Designing a minibinder against fructose-bisphosphatase

A phenylalanine projects from a helix of the target, fructose-bisphosphatase from Pentapetalae, and side chains from two helices of a 64-residue minibinder gather around its ring.

Target sequence: MYGEFVLTQENMQTPKAGKIYAFNEGNYQLWDDNLKKYIDDLKDPGPSGKPYSARYIGSLVGDFHRTLLYGGIYGYPRDKKSKNGKLRLLYECAPMSFIVEQAGGKGSDERQRVLDITPTEIHQRVPLYIGSVEEVEKLEKYLA

Starting binder sequence: QSSRFRKLRRWFRRVAKLLDDDEAIEMLVRQWRRFFRLFPPVFGGEDDELEELEELLEELFRRR

Predicted starting complex, target first:
Amino acid sequence: MYGEFVLTQENMQTPKAGKIYAFNEGNYQLWDDNLKKYIDDLKDPGPSGKPYSARYIGSLVGDFHRTLLYGGIYGYPRDKKSKNGKLRLLYECAPMSFIVEQAGGKGSDERQRVLDITPTEIHQRVPLYIGSVEEVEKLEKYLA
Amino acid sequence: QSSRFRKLRRWFRRVAKLLDDDEAIEMLVRQWRRFFRLFPPVFGGEDDELEELEELLEELFRRR
């Protein structure tokens, strides 16, 4: 086991903000206009802003691990093909949201904290936005 | 710490009302264990959070 690295990562805390976004932009044309605008603004924030870095591994666990360490936002949105997203509330979204909250971050389905959702079916799917509190809240304002 | 697991227990009680199927319970247990074991530094390196999770997961089976 790699004990020294585990000890240096003890009490991992996600930064409150971070200029990294991780979305599958191959699905951009399937997104609602508000989500497109959010991503467009991250790329081109105007003359006084700094563009965000795109970092998308395509592995749920890999993207989550990077987001926990470095902050920013990971998103698995709803879209025209998947009206409720692809991730399952009980099996992916809720455990990831609990973990990011222990690290000082936030997990949202765009409307509410994931762990405030009352489940209605076993295989229920919800969109997921997870990461630094300030970044998740910024996205929530766009999608409101 | 125990407050976070107390709130999580309440959420699991709502989930338990949906879980009539042993296979669904086993999948939920497997997935929550998987995520907890992948990110131990988030919990400060102590095993207490894993133990509290295991107690919650065992309650799902006992309700049957």

That phenylalanine is the target's F98. Each step below makes one or more substitutions in the baseline, the best design so far. Substituted residues always belong to the binder, and the residues they touch belong to the target. All structures and binding effects here are computed estimates, which only experiments could confirm.

1. What happens with M27H, W32M, G44Q and G45Y together? In binder helix 2, M27 touches target Y91, while W32 lies against A94, P95 and F98 and hydrogen-bonds to the backbone of L90. In the following loop, G44 grazes E10 and N11, and G45 has no stable partner. Prediction: The variant scores far below the baseline and cannot be placed reliably on the target. Losing the large tryptophan ring may contribute, but no substitution can be singled out.

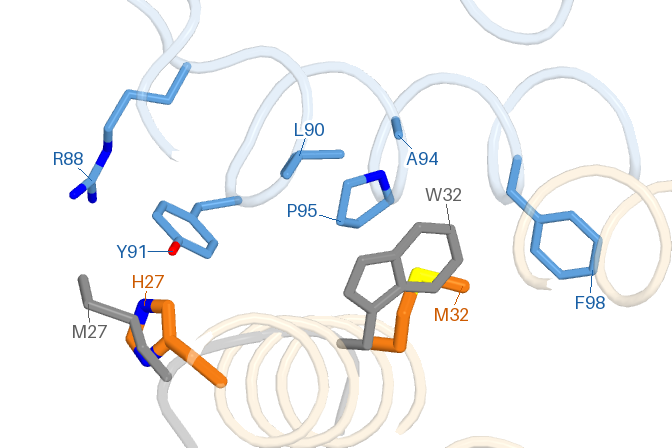
W32M and M27H near target L90, Y91, P95 and F98, with old side chains in gray, new ones in orange and target residues in blue. Dashes in these pictures mark polar contacts in a single prediction; the text goes by what most predictions agree on, which may be fewer bonds.

2. What does F39L do? The binder's F39, in the loop after helix 2, nestles among target F64, H65, L68 and I99. Prediction: The modelled interface deteriorates. Leucine keeps only the contact with I99, and binder P41 loses its backbone hydrogen bond to target M12. Leucine is hydrophobic too, so this pocket probably also needs the reach and flat shape of a phenyl ring.

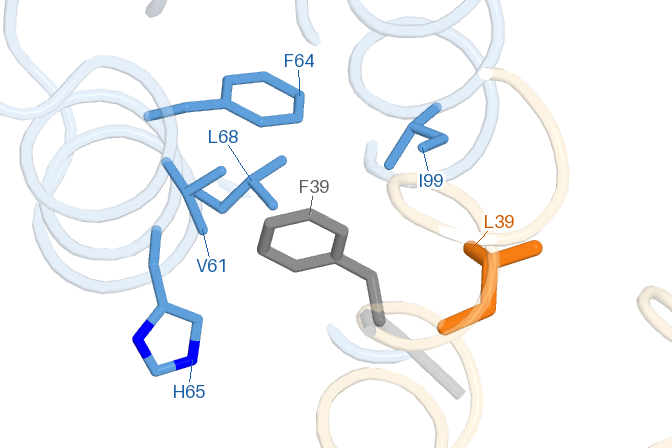
F39L beside target F64, H65, L68 and I99.

3. How does V42S fare? This loop valine rests on target M12, I99, Q102 and A103. Prediction: The variant scores about level with the baseline, which stays. Serine only brushes E10, and the backbone bond from binder P41 to target M12 disappears. Binder F39 and F43 pick up target V61 and A103 respectively, which may compensate.

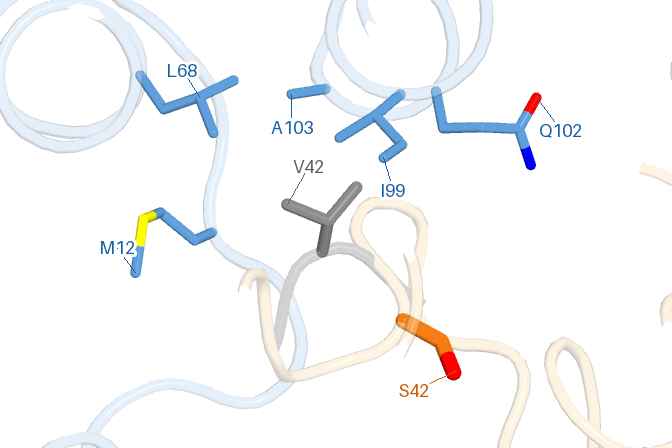
V42S beside target M12, I99, Q102 and A103.

4. What follows from F5Y, which adds a hydroxyl to a helix 1 ring that touches target F98? Prediction: The modelled interface is essentially unchanged, and the substitution is not kept. Tyrosine meets F98 as well, and its hydroxyl finds no evident partner.

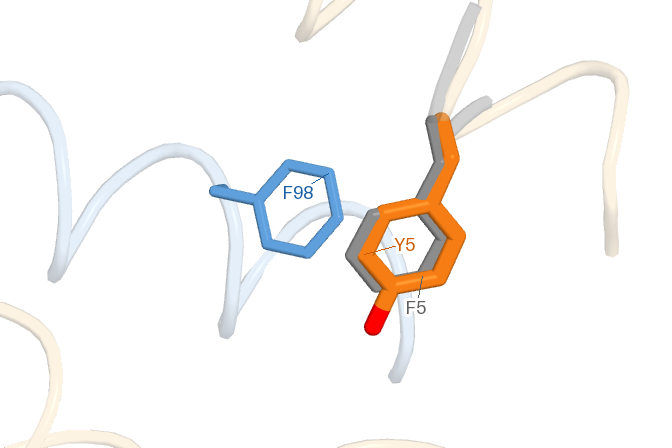
F5Y beside target F98.

5. What is the combined effect of R4S, F5V, Q31T and W32Y? Binder R4 and F5 touch target F98, and R4 also hydrogen-bonds to Q102. Q31 leans on Y91 and bonds to its backbone, while W32 covers A94, P95 and F98 and bonds to the L90 backbone. Prediction: The modelled interface improves, and all four substitutions enter the baseline. S4 still touches F98, V5 has no lasting contact, T31 meets Y91 and P95, and Y32 rests on P95. Binder K7 now reaches target F98, forms a salt bridge with E101 and hydrogen-bonds to Q102. These gains may outweigh the lost hydrogen bonds, though the credit belongs to the group.

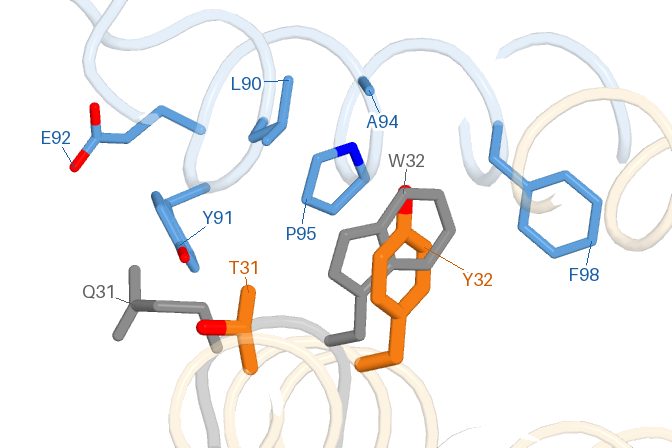
W32Y and Q31T near target L90, Y91, A94, P95 and F98.

6. How does the design respond to S4A, V15P, L18F and V42I? In helix 1, S4 touches target F98, V15 touches L90, and L18 lies along P119, T120 and E121. In the loop, V42 meets M12, I99, Q102 and A103. Prediction: This variant falls far below the baseline, with no dependable bound arrangement. Proline is a plausible cause because it lacks the amide hydrogen that a helix uses for backbone bonding, but its effect is not isolated.

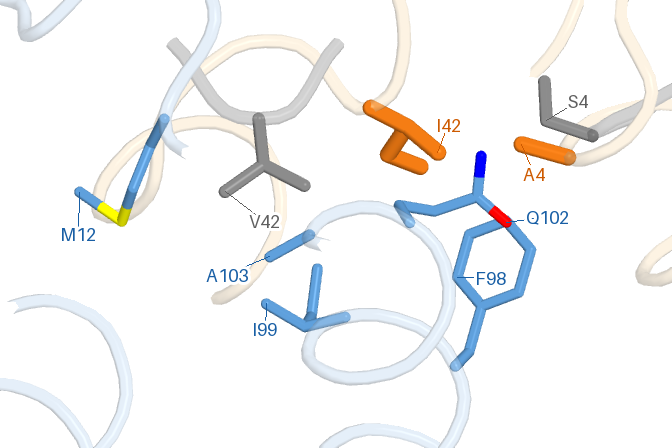
V42I and S4A, overlaid on the earlier design's pose, near target M12, F98, I99 and Q102.

7. What does P41Y change? The binder's loop proline touches target M12, and their backbones share a hydrogen bond. Prediction: The variant scores above the baseline and replaces it. Y41 contacts target E10, M12, H65 and L68, hydrogen-bonds to H65, and pairs its backbone with N11 and M12. Binder L38 and F43 gain backbone bonds to target H65 and N11 respectively. The likely explanation is that tyrosine spans the gap between a target loop and helix, while replacing proline frees a backbone amide for bonding.

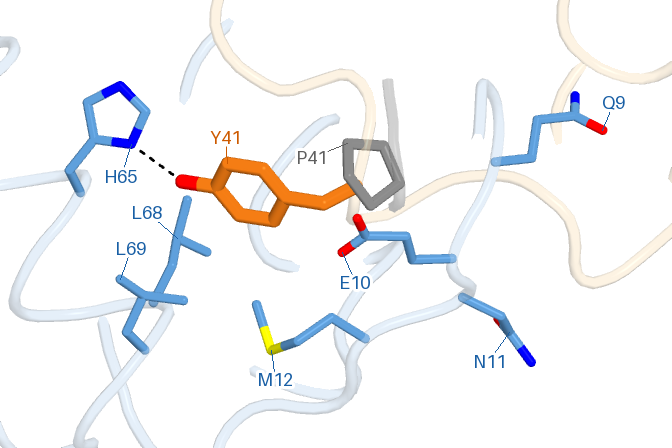
P41Y among target E10, N11, M12, H65 and L68.

8. What comes of F39N, P40I, L50M and L53Y? F39 occupies the pocket of target F64, H65, L68 and I99, and P40 has no regular contact. In helix 3, L50 touches target Q9 and L53 touches F98. Prediction: The modelled interface deteriorates sharply. N39 only skims I99 and Q102, I40 and M50 have no stable partners, and Y53 stays on F98. A small polar amide probably suits the largely hydrophobic pocket poorly, although the other substitutions may share the cost.

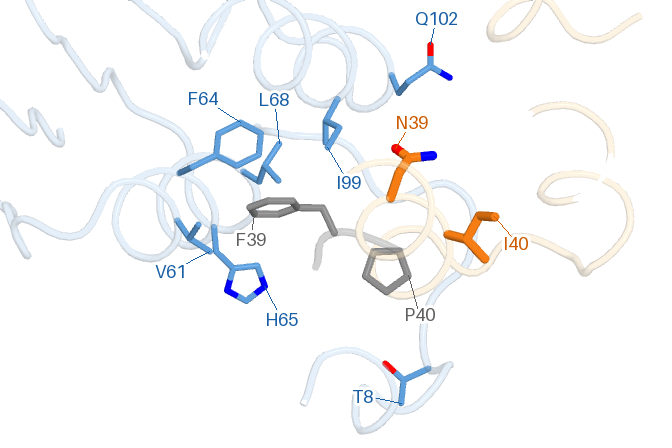
F39N and P40I near target F64, H65, L68, I99 and Q102.

9. Does M27L make a difference where helix 2 meets target Y91? Prediction: The two designs score about the same, so methionine stays. Leucine also lies against Y91, suggesting that either nonpolar side chain can cover this ring.

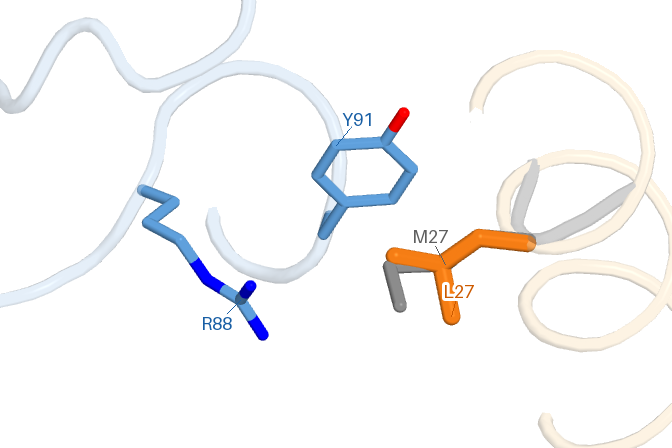
M27L beside target R88 and Y91.

10. Where do F35I, F39W, F43L and E49V leave the design? F35 covers target P95, M96 and I99, and F39 sits in its pocket by H65. F43 touches F98, I99 and Q102 and pairs its backbone with N11, while E49 hydrogen-bonds to Q102. Prediction: The result is far below the baseline. W39 actually reaches more of the target, adding V61, M96 and a hydrogen bond to H65. However, I35 keeps only P95, L43 loses I99 and N11, and V49 loses Q102. Thinner packing around target I99 may outweigh the additions, so tryptophan cannot be judged separately.

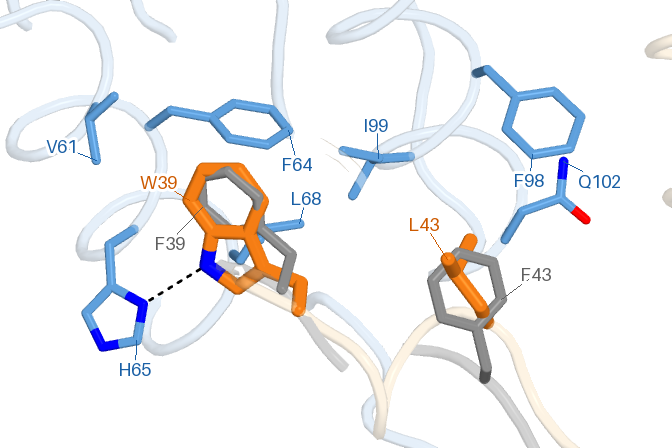
F39W and F43L near target V61, H65, F98, I99 and Q102.

11. What do L18V, V42M, F43G and L50N do together? L18 lies along target P119 to E121, V42 touches I99, Q102 and A103, F43 engages N11, F98, I99 and Q102, and L50 meets Q9. Prediction: The modelled interface deteriorates greatly. V18 retains its partners, but M42 holds only I99, G43 hardly reaches Q102, and N50 lets go of Q9. Binder L38 and Y41 also lose their hydrogen bonds to target H65. Glycine removes a ring and adds flexibility, which may help unsettle the whole loop.

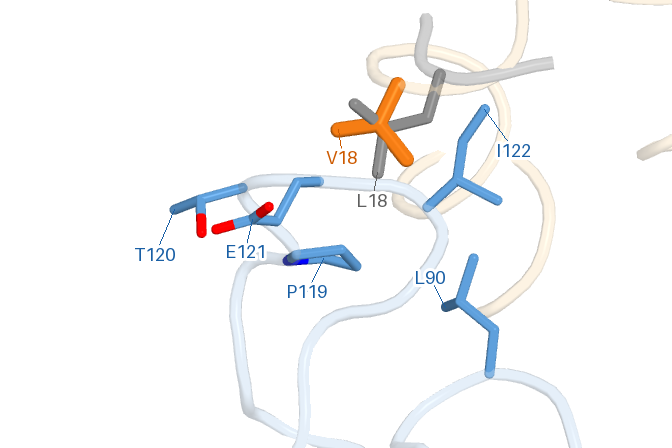
L18V beside target P119, T120, E121 and I122.

12. How does Y32K perform, at a helix 2 position that rests on target P95? Prediction: It scores far below the baseline, and no trustworthy complex emerges. There are no new contacts to interpret, but lysine plausibly brings an unpaired charge to a nonpolar patch that accommodates tryptophan or tyrosine. The ring may also support the binder's own fold.

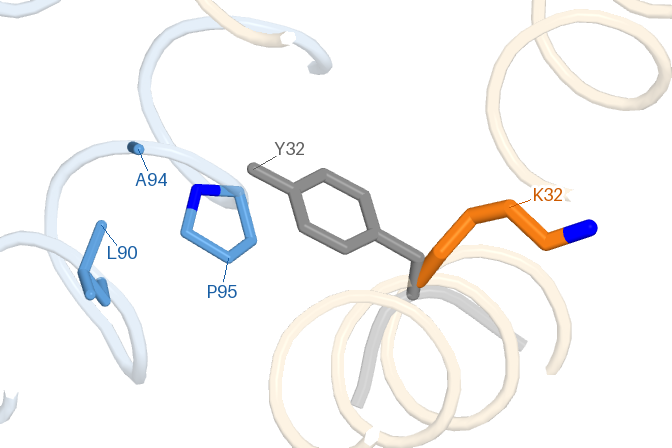
Y32K near target L90, A94 and P95.

13. What is the effect of L18Y, where helix 1 runs along target P119, T120 and E121? Prediction: The variant roughly ties with the baseline and is not carried forward. Tyrosine adds contact with I122 and a hydrogen bond to the P119 backbone, while binder V15 takes over from W11 in touching P119. The added contacts bring no clear predicted benefit.

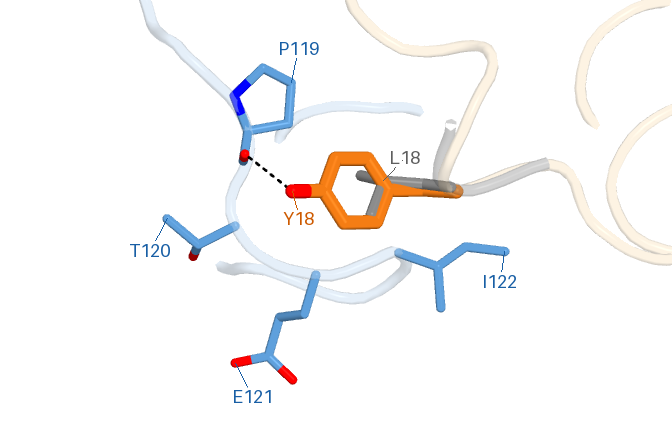
L18Y beside target P119, T120, E121 and I122.

14. What happens with Y41I? The tyrosine touches target E10, M12, H65 and L68 and hydrogen-bonds to N11, M12 and H65. Prediction: The modelled interface deteriorates severely. Isoleucine touches only M12 and makes none of those bonds. Since it also has a backbone amide, simply avoiding proline seems insufficient, and the benefit in step 7 probably depends on tyrosine's long ring and polar tip.

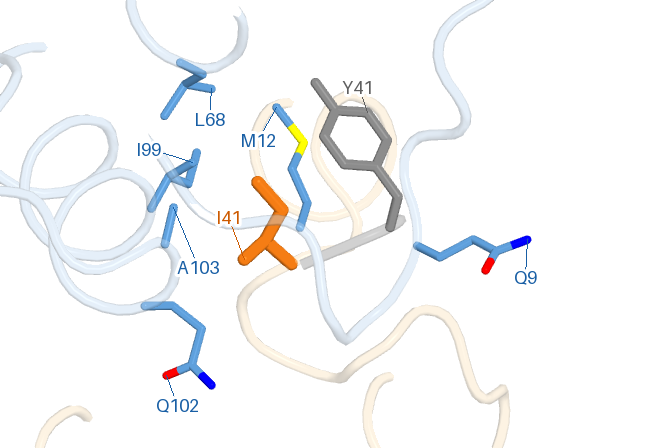
Y41I, with the old binder overlaid on the new pose, near target Q9, M12, L68 and I99.

15. How do M27A, F39Y, F43S and G45A fare? M27 touches target Y91, and F39 lies among F64, H65, L68 and I99. F43 engages N11, F98, I99 and Q102, while G45 grazes N11. Prediction: Together they score far below the baseline. A27 still meets Y91, but Y39 leaves the pocket for F98 and Q102, S43 makes only glancing contacts, and A45 has none that persist. The pocket may lack room for a hydroxyl, or the loop may shift without the F43 ring. This step cannot tell these possibilities apart.

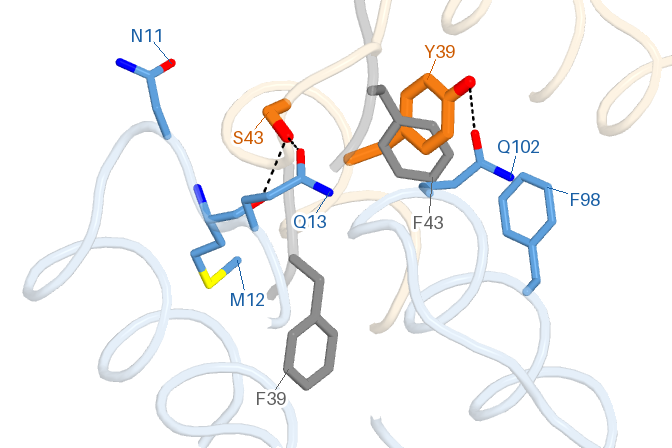
F39Y and F43S, with the old binder overlaid on the new pose, near target N11, M12, F98 and Q102.

16. What results from S4K, K7E, R14V and L28I? S4 touches target F98. K7 contacts F98 and L115 and forms a salt bridge with E101, close to the similarly positive R113. R14 touches D116 and bonds to its backbone, and L28 meets Y91. Prediction: The variant scores below the baseline. E7 pairs with target R113 but gives up the lysine's other partners. K4 touches Q102, V14 touches P119, and I28 meets L90 and Y91. The new salt bridge may not repay the lost packing and bonds, though the charge reversal is not tested alone.

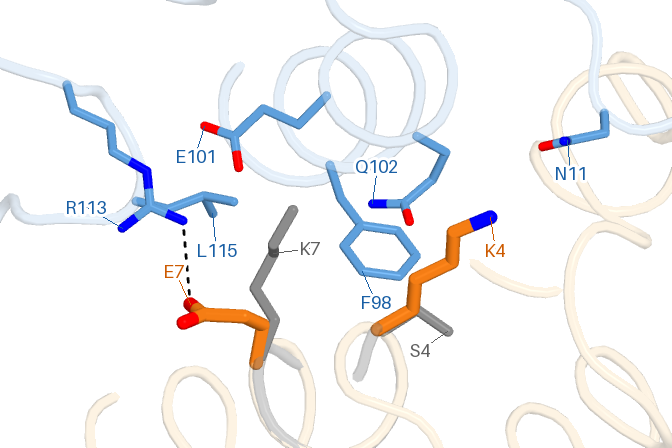
K7E and S4K near target F98, E101, Q102, R113 and L115.

17. What does M38 offer in the substitution L38M? At the end of helix 2, L38 touches target V61, and its backbone hydrogen-bonds to H65. Prediction: The modelled interface holds about steady, and leucine is retained. Methionine keeps V61 without the bond to H65, suggesting some tolerance for a similar nonpolar side chain.

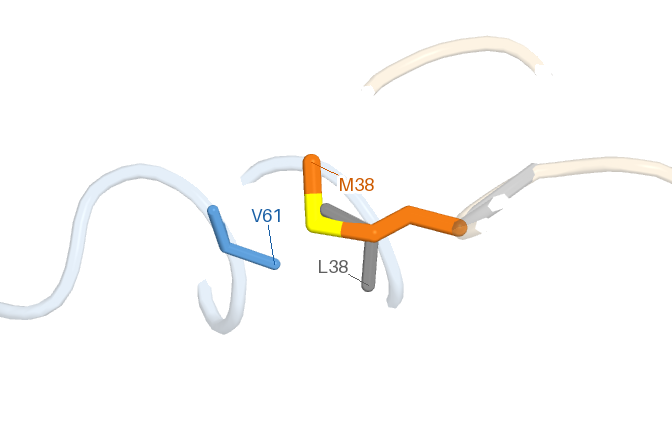
L38M beside target V61.

The best design is the one from step 7, carrying R4S, F5V, Q31T, W32Y and P41Y. It scores far above the starting design, and its interface is predicted with confidence.

Final binder sequence: QSSSVRKLRRWFRRVAKLLDDDEAIEMLVRTYRRFFRLFPYVFGGEDDELEELEELLEELFRRR

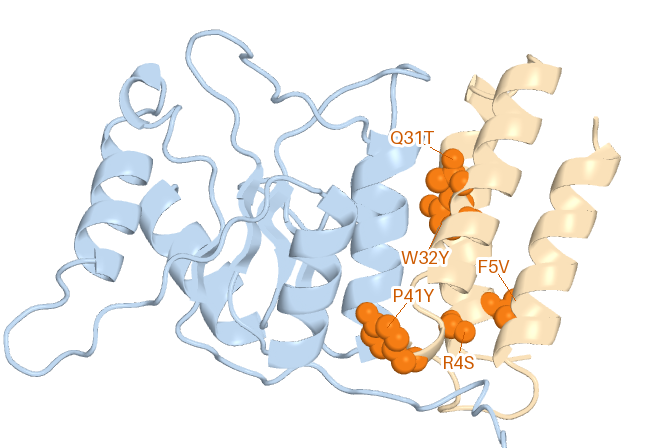
The whole final complex, with the target in pale blue, the binder in pale orange and side chains that differ from the start as orange spheres.

The predictions favor a binder that lays aromatic side chains along the target's hydrophobic helices. The clearest preferences are in the binder's loop: phenylalanine at 39 for the pocket of target F64, H65, L68 and I99, and tyrosine at 41 to reach H65 while pairing its backbone with N11 and M12. Binder position 32 appears to need a ring over target P95. Binder F35 and F43 also seem worth keeping around target I99, as does K7 beside target F98 and E101, although that evidence comes from grouped substitutions. Binder W11 makes broad contact but is never varied.

Binder positions 18, 27, 38 and 42 each accept an alternative with little predicted change. The predictions argue against lysine at 32, leucine at 39 and isoleucine at 41, and less directly against proline within helix 1, polar replacements at 39 and small residues at 43.